The starting design was an antibody Fv, a heavy-chain variable domain (HC) paired with a light-chain one (LC), and it had no reliably predicted position on its target. That target was a recombinase family protein from Kribbella, possibly a single domain of it. All structures and binding changes described here came from computational modelling of the interface, and none was measured.

Target sequence: MTIIHGEIMEIKKPTRPFVAIYLRELKPMTASEMAHATSFLMTRARRRGFNPDEVEIFVEKLETAPAAFQKMADKLTERGERVMMIPSIKDLDGLGSPPLAVIEALTADRVEVLITGPVT

Starting design: VH: EVQLVESGGGLVQPGGSLRLSCAASGFTFSDSAMHWVRQAPGKGLEWVAYIDIEGDSKYYADSVKGRFTISADTSKNTAYLQMNSLRAEDTAVYYCARNDYKKPSAAFFYWGQGTLVTVSS VL: DIQMTQSPSSLSASVGDRVTITCRASQSRFITLAWYQQKPGKAPKLLIYSTDKLQSGVPSRFSGSRSGTDFTLTISSLQPEDFATYYCQQFGITPFTFGQGTKVEIK

This is the structural model for those sequences.
Amino acid sequence: MTIIHGEIMEIKKPTRPFVAIYLRELKPMTASEMAHATSFLMTRARRRGFNPDEVEIFVEKLETAPAAFQKMADKLTERGERVMMIPSIKDLDGLGSPPLAVIEALTADRVEVLITGPVT
Amino acid sequence: EVQLVESGGGLVQPGGSLRLSCAASGFTFSDSAMHWVRQAPGKGLEWVAYIDIEGDSKYYADSVKGRFTISADTSKNTAYLQMNSLRAEDTAVYYCARNDYKKPSAAFFYWGQGTLVTVSS
Amino acid sequence: DIQMTQSPSSLSASVGDRVTITCRASQSRFITLAWYQQKPGKAPKLLIYSTDKLQSGVPSRFSGSRSGTDFTLTISSLQPEDFATYYCQQFGITPFTFGQGTKVEIK
């Protein structure tokens, strides 16, 4: 139920999922490198038909892990359709569990995990 | 055929050290994680540590942090548990265990038969 | 840490009985379970992985299920060879904690 300017109405919502992109920044990236990585990943999301307004990139540094992952997980679990994109399985390293256990747990919570390939 | 064989257990005094080995065969060693699990006599199972062999990630139970170090040598298909500053409560059968890289699961599909560590004066 | 509360600690049942063992997790998000059987003097053996998937070679009388934070191992018709201790183990975040164990005795 959505309230718009003093009128309560139910807006017919599109069935597009929220898409979380998980990006590891293990070494500091320049603004140019970050812009390139962001553009590459958004292009991969658009090629899959995802709405860019429903895509969010979560950047995880070595020293922050797993804080960005947990924030991403919180947002994913607020949605009915849940999609996560990562460049490779190795991007799940260092999160407190082996990458395979992380994927197994995400799948158990109905998160679709998609692998884009490394940023080029 | 997959096999895990632990070795290096024995009797040691409190404050002493031991190194356990887990030799793996019948498997591509680098495609999985290796775990250590211990069981005190007459007690339940306690997860101790793991190493993700490719990812170089290591994790420890709080009860052993700072005293135990897990490592692996991929050329020998062997994982190790270096145990320092041993205490009586570390007395247990130590098992190595691992997942099956062909399965989408981290569960322990393979277990060794265990090696006994006794810490007593 | 994720706490695993396993119950009962022991039970006795007759051959042919339906047996259930429960593990309750302290959280429900991003957690799966494995179930293991351990006989005296032996290493544990995997029965169930990913909460409800039967390991190869394990009889179909064993099954796993989940409702919220409650995970259940069921033996639909207990056999004499099922005398053992059973453990759950969670795979959410380290430490990968085990339940306390359930000793199953055949009357």

Residues are numbered sequentially along each chain, without an antibody numbering scheme. Binder residues are marked HC or LC, and all others belong to the target. Each candidate was built on the running best and compared with it.

HC P104T + A106E was predicted to weaken binding. In CDR-H3, it exchanged a rigid proline for a polar threonine and a small alanine for a charged glutamate. Neither the start nor the candidate settled into a dependable pose, so contacts could not explain the loss or divide it between the substitutions.

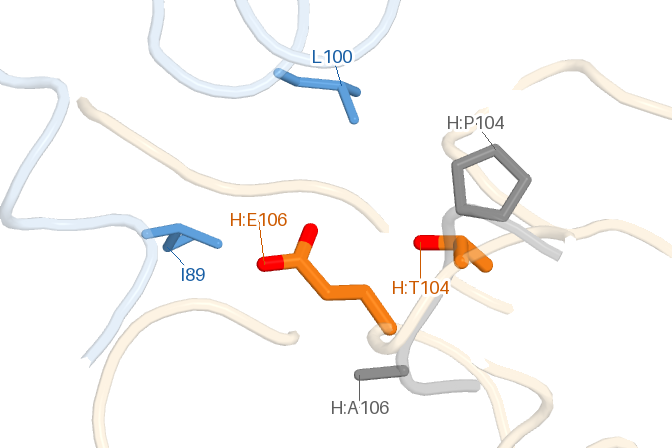
HC P104T + A106E near target Ile89 and Leu100, with the old binder laid onto the new pose; old side chains are gray, new ones orange and target residues blue. In every panel, a dashed line is a polar contact in that particular model; a bond that most other predictions lack is treated as absent in the text.

HC A106Y, tried alone, was also predicted to impair binding. It put a large aromatic ring in place of a methyl group. The pose remained uncertain, but the result suggested that this CDR-H3 position had little room to spare.

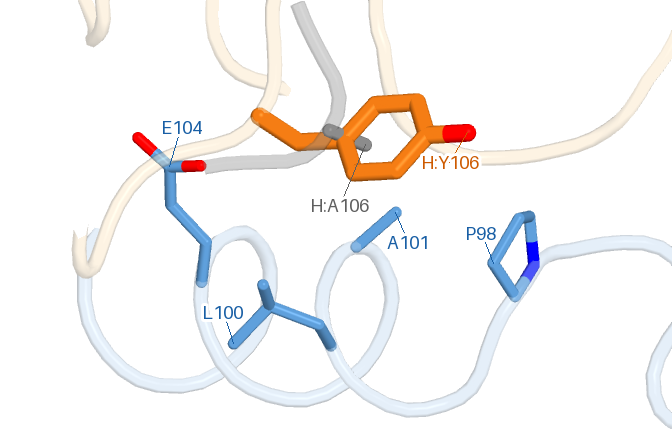
HC A106Y with target Pro98, Leu100, Ala101 and Glu104.

With HC N99T, predicted binding was essentially unchanged. Asparagine and threonine are both fairly small and polar, which may have made the exchange at the base of CDR-H3 easy to absorb. The binder still had no defined placement, and the start remained the running best.

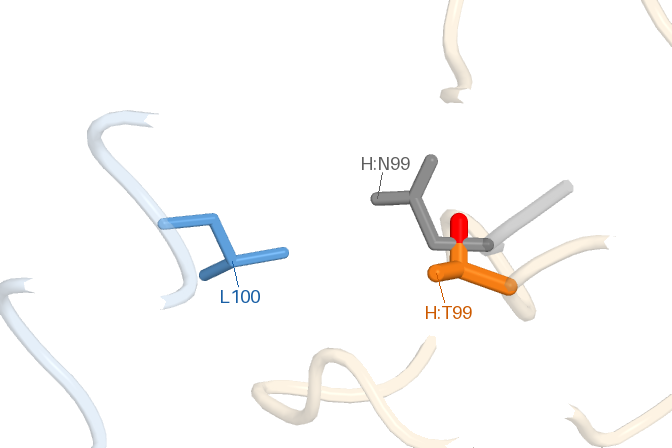
HC N99T beside target Leu100.

HC K103W was predicted to weaken binding. A flexible, positively charged side chain in CDR-H3 became a bulky aromatic one. Tryptophan can add much buried surface when it finds a pocket, but no trustworthy contacts emerged for either residue, and the cause of the loss stayed open.

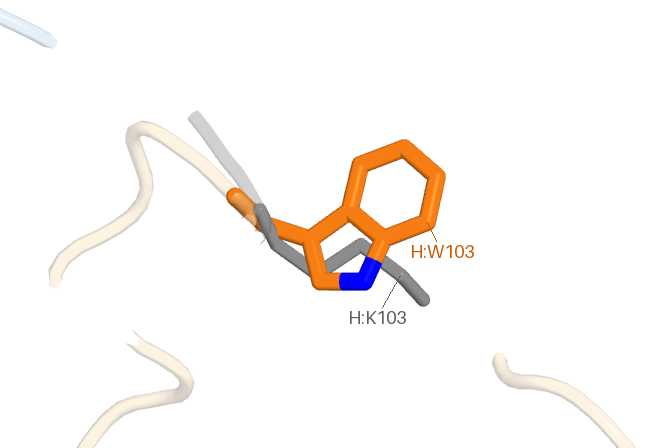
HC K103W, with the old binder laid onto the new pose and no target residue close enough to be drawn.

The pairing HC S105D + LC I31V was predicted to impair binding. It added a negative charge to CDR-H3 and trimmed a methyl group from CDR-L1. With the docking unresolved before and after, neither change could be singled out.

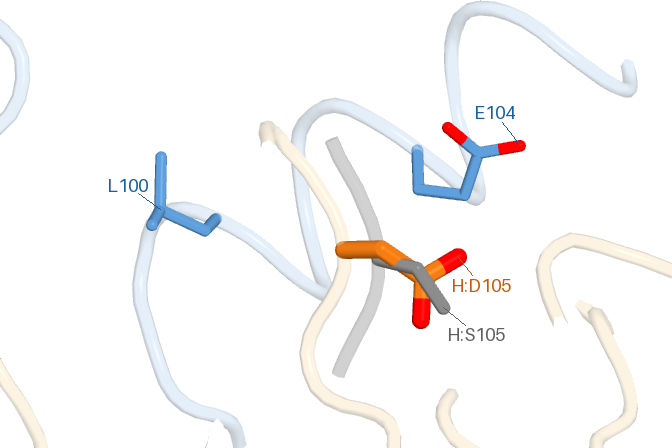
HC S105D with target Leu100 and Glu104.

HC G55K was likewise predicted to weaken binding. Replacing this CDR-H2 glycine with lysine restricted the backbone and introduced a long cationic side chain. Either might have been costly, but there was no reliable pose in which to check. The starting sequence was retained.

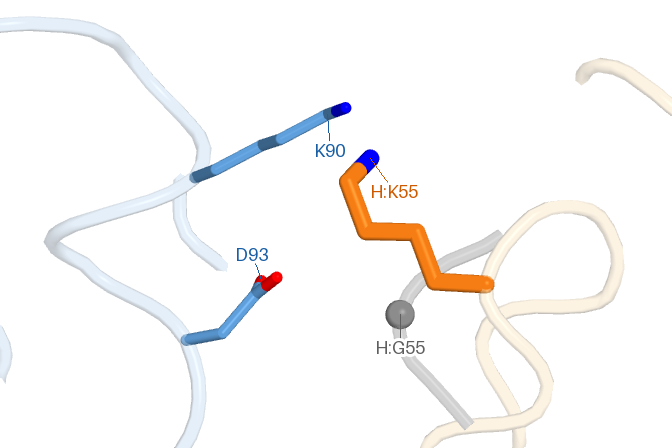
HC G55K near target Lys90 and Asp93.

LC F91I was predicted to strengthen binding and became the running best. The binder now took up a defined position, in which LC Ile91 of CDR-L3 just grazed the target's helical residues Ala101, Glu104 and Ala105. Such light contact seemed too little to account for the gain. More plausibly, removing the phenylalanine ring let the surrounding loops seat against the helix. In this pose, CDR-H3 and CDR-L1 also reached the helix, while CDR-H2 and CDR-L3 met the preceding target loop at Gly96 and Ser97.

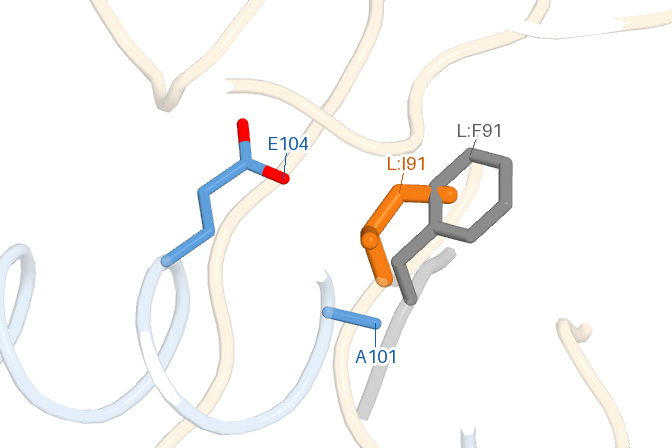
LC F91I with target Ala101 and Glu104.

HC Y59H + A106W was predicted to weaken binding sharply. In the running best, HC Tyr59 of CDR-H2 rested on target Gly96, and HC Ala106 lay against target Ala101 with a backbone hydrogen bond to target Glu104. The candidate had no dependable pose. Histidine offered a smaller, more polar ring, and tryptophan probably could not fit where alanine had sat so close to the helix. The two effects were not separated, although every larger residue tried at HC 106 had now appeared in a poorer candidate.

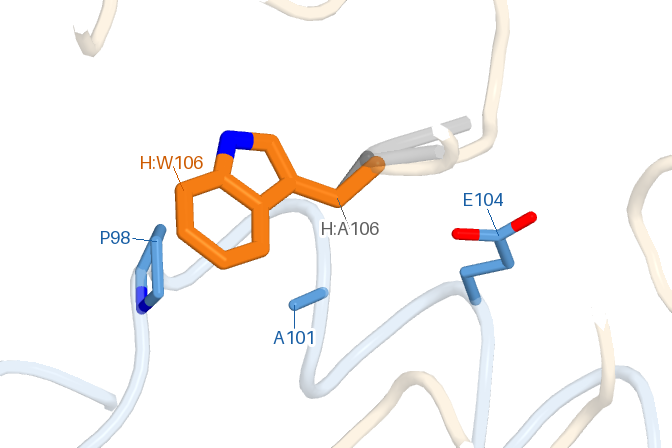
HC A106W with target Pro98, Ala101 and Glu104, the variant laid onto the earlier design's pose.

LC F30G + I93S was predicted to impair binding. LC Phe30 in CDR-L1 had covered a patch formed by target Ala73, Ala105, Leu106 and Asp109, and its backbone had hydrogen-bonded to Asp109. LC Ile93 in CDR-L3 had made a backbone hydrogen bond to target Ser97. After the substitutions, the binder could no longer be placed with confidence. Losing the ring over a largely nonpolar patch was the likelier cause, since serine could in principle keep a backbone bond, but neither change was tested alone.

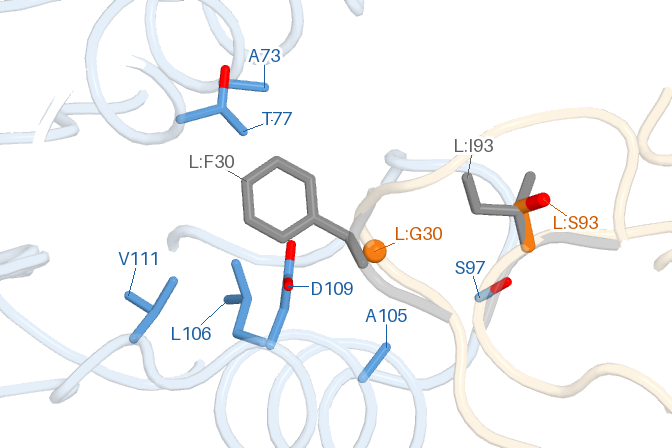
LC F30G + I93S with target residues including Ser97, Ala105, Leu106 and Asp109, the variant laid onto the earlier design's pose.

HC G55S + LC T32S was predicted to improve binding, and both substitutions were carried forward. LC Thr32 in CDR-L1 had only leaned on target Glu104, whereas LC Ser32 kept that contact and added a hydrogen bond. Dropping the methyl group may have freed the hydroxyl to face the carboxylate. HC Gly55 had made no consistent contact, and HC Ser55 only brushed target Asp93.

Nearby, HC Glu54 gained a salt bridge to target Lys90, and HC Tyr59 gained a hydrogen bond to the backbone of target Gly96. HC Asp52 also came close to target Asp93, a potentially repulsive pairing. The improvement belonged to the two substitutions together.

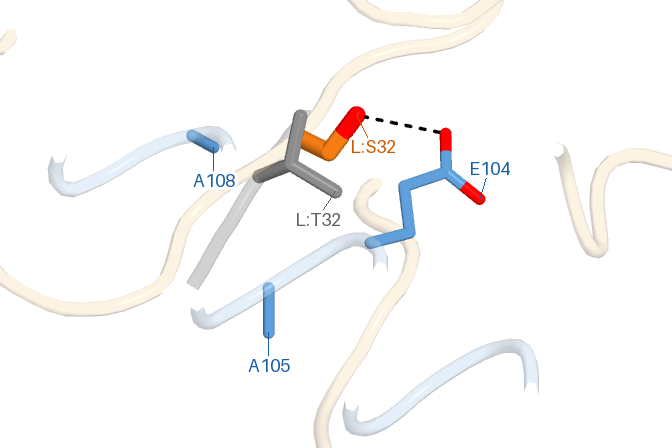
LC T32S with target Glu104, Ala105 and Ala108.

A large predicted weakening of binding followed LC G92E. LC Gly92 in CDR-L3 had hydrogen-bonded through its backbone to target Ser97, and with glutamate there the defined pose disappeared. A backbone lying this close to the target probably left no space for a long, charged side chain. The loop may also have needed a conformation that glycine adopts most easily.

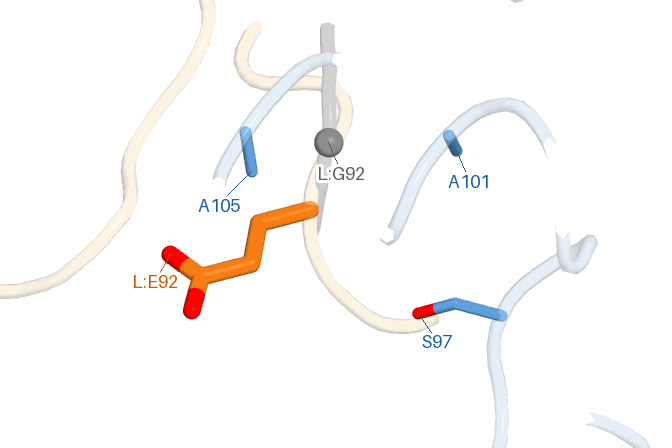
LC G92E with target Ser97, Ala101 and Ala105.

LC I91L + T94V was predicted to impair binding severely. LC Ile91 had by now been pressing on target Glu104. LC Thr94 had made a side-chain hydrogen bond to the backbone of target Gly96 and a backbone one to target Ser97. Both CDR-L3 substitutions looked conservative, yet no reliable pose survived. Leucine branches at a different carbon from isoleucine, and valine has threonine's shape but lacks its hydroxyl, so altered packing or the missing bond could have been responsible.

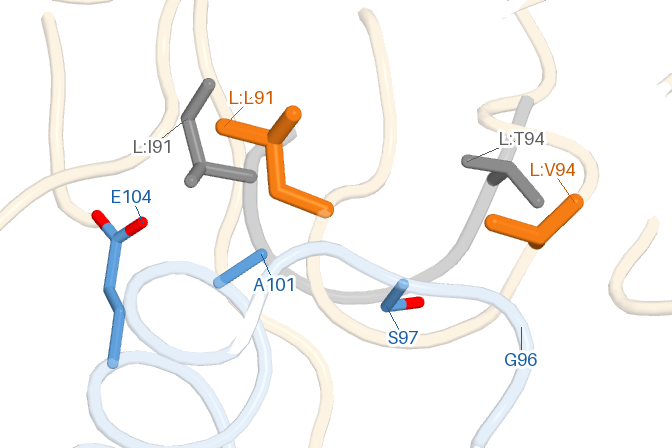
LC I91L + T94V with target Gly96, Ser97, Ala101 and Glu104.

HC A33D + LC T94V was also predicted to weaken binding greatly. HC Ala33 in CDR-H1 had been in marginal contact with target Pro98, and aspartate brought a charge to that nonpolar spot. The binder's placement again became uncertain. Two large losses now shared LC T94V, which pointed toward the threonine hydroxyl without isolating it.

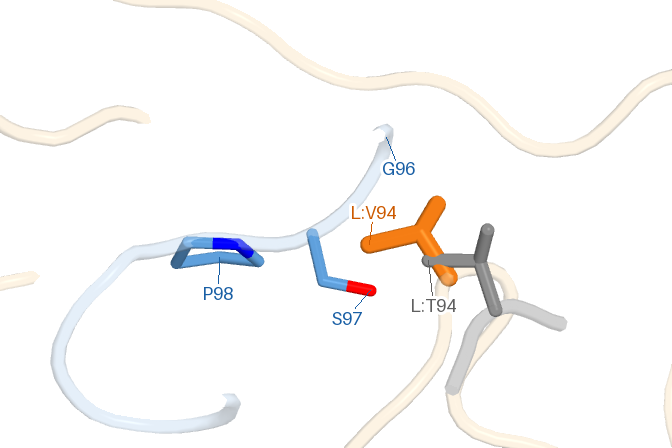
LC T94V with target Gly96, Ser97 and Pro98.

HC Y50F left predicted binding about the same and was not adopted. Both tyrosine and phenylalanine at this CDR-H2 position lay against target Ser97 and Pro98. The ring evidently supplied the contact, with little help from the hydroxyl.

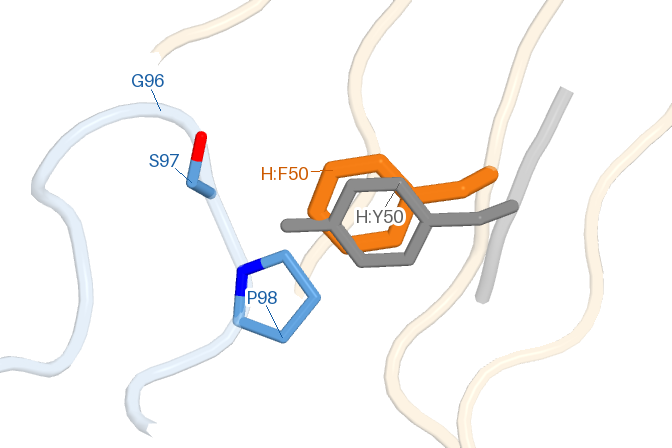
HC Y50F with target Gly96, Ser97 and Pro98.

HC A33D + E54D made no clear difference to predicted binding, and the running best stood. HC Asp33 sat more firmly on target Pro98 than alanine had. HC Asp54, one methylene shorter than glutamate, lost the salt bridge to target Lys90, and HC Tyr59 lost its bond to the target Gly96 backbone. Either the extra packing offset these losses or the two polar contacts contributed little. That HC A33D was tolerated here added to the suspicion that LC T94V had caused the earlier drops.

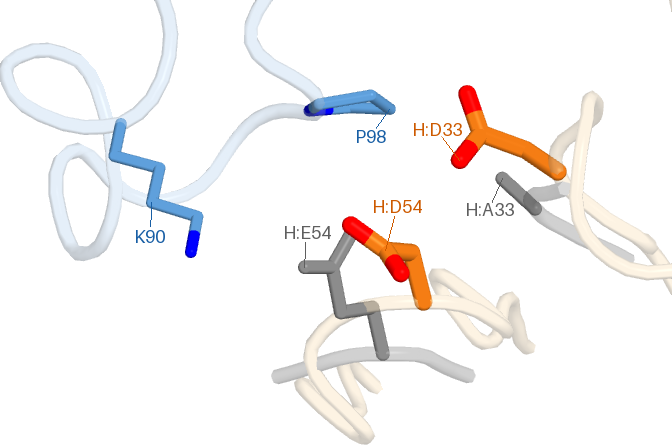
HC A33D + E54D with target Lys90 and Pro98.

HC P104L was predicted to strengthen binding and became the running best. HC Pro104 had only skimmed target Leu100 and Glu104, while leucine reached from CDR-H3 to target Ile89 and Ile103. A longer aliphatic side chain suited these two isoleucines, and burying their surface was a likely source of the gain. It also fitted the poorer showing of the earlier candidate with short, polar threonine here, although that one carried a second substitution.

The rest of the interface shifted too. HC Tyr59 gained packing on target Ser97 and Pro98 and a hydrogen bond to the Ser97 backbone. LC Arg29 gave up its salt bridge to target Asp74, along with its hydrogen bond and packing at target Thr77.

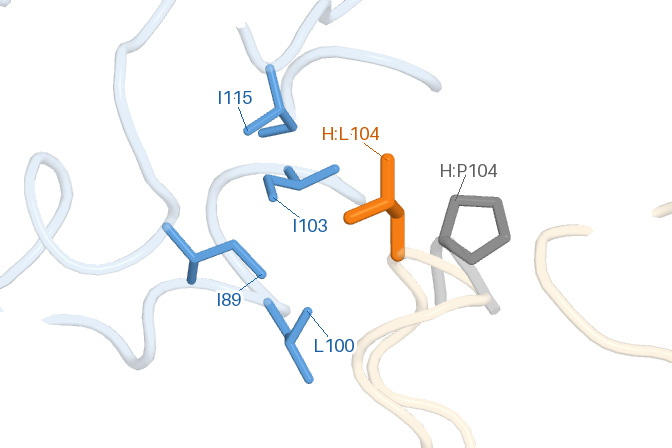
HC P104L with target Ile89, Leu100, Ile103 and Ile115, the old binder laid onto the new pose.

The best design overall carried HC G55S + P104L and LC T32S + F91I. It was predicted to bind far better than the start, with moderate confidence in the modelled interface.

Final design: VH: EVQLVESGGGLVQPGGSLRLSCAASGFTFSDSAMHWVRQAPGKGLEWVAYIDIESDSKYYADSVKGRFTISADTSKNTAYLQMNSLRAEDTAVYYCARNDYKKLSAAFFYWGQGTLVTVSS VL: DIQMTQSPSSLSASVGDRVTITCRASQSRFISLAWYQQKPGKAPKLLIYSTDKLQSGVPSRFSGSRSGTDFTLTISSLQPEDFATYYCQQIGITPFTFGQGTKVEIK

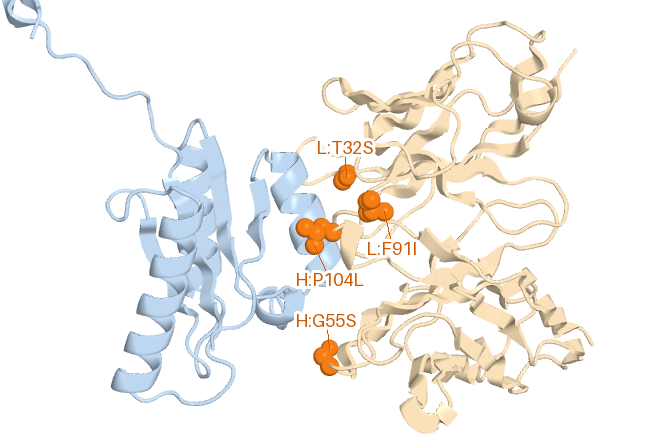
The whole final complex, with the target in pale blue, the binder in pale orange and the side chains that differ from the start as orange spheres.

Taken together, the predictions favored a binder that covered the target's Gly96 to Pro98 loop and the helix that follows it. Target Ile89, Leu100 and Ile103 called for nonpolar surface, supplied by HC Leu104 and Tyr101. Target Pro98 was covered by the rings of HC Tyr50, HC Tyr59 and LC Phe96, together with LC Thr94, and phenylalanine served about as well at HC 50. Further along the helix, LC Phe30 provided an aromatic contact with target Ala105 and Asp109.

Target Glu104 was the polar center of the site, and the models favored small hydrogen-bond donors around it: HC Ser105, LC Ser32, LC Ser50 and the backbone of HC Ala106, with LC Ile91 packed alongside. Charge pairs lay at the edges and looked less decisive. The bridge from HC Glu54 to target Lys90 was lost in one candidate at no net cost, and LC Arg29 paired with target Asp109 while sitting near the like-charged target Arg82.

The predictions argued against bulk at HC 106, a return to phenylalanine at LC 91, and replacing LC Gly92 with a long, charged residue. On evidence from paired substitutions only, they also argued against removing the ring of LC Phe30 or the hydroxyl of LC Thr94. Overall, they favored compact residues where the binder lay tight against the target, and added hydrophobic reach toward target Ile89 and Ile103.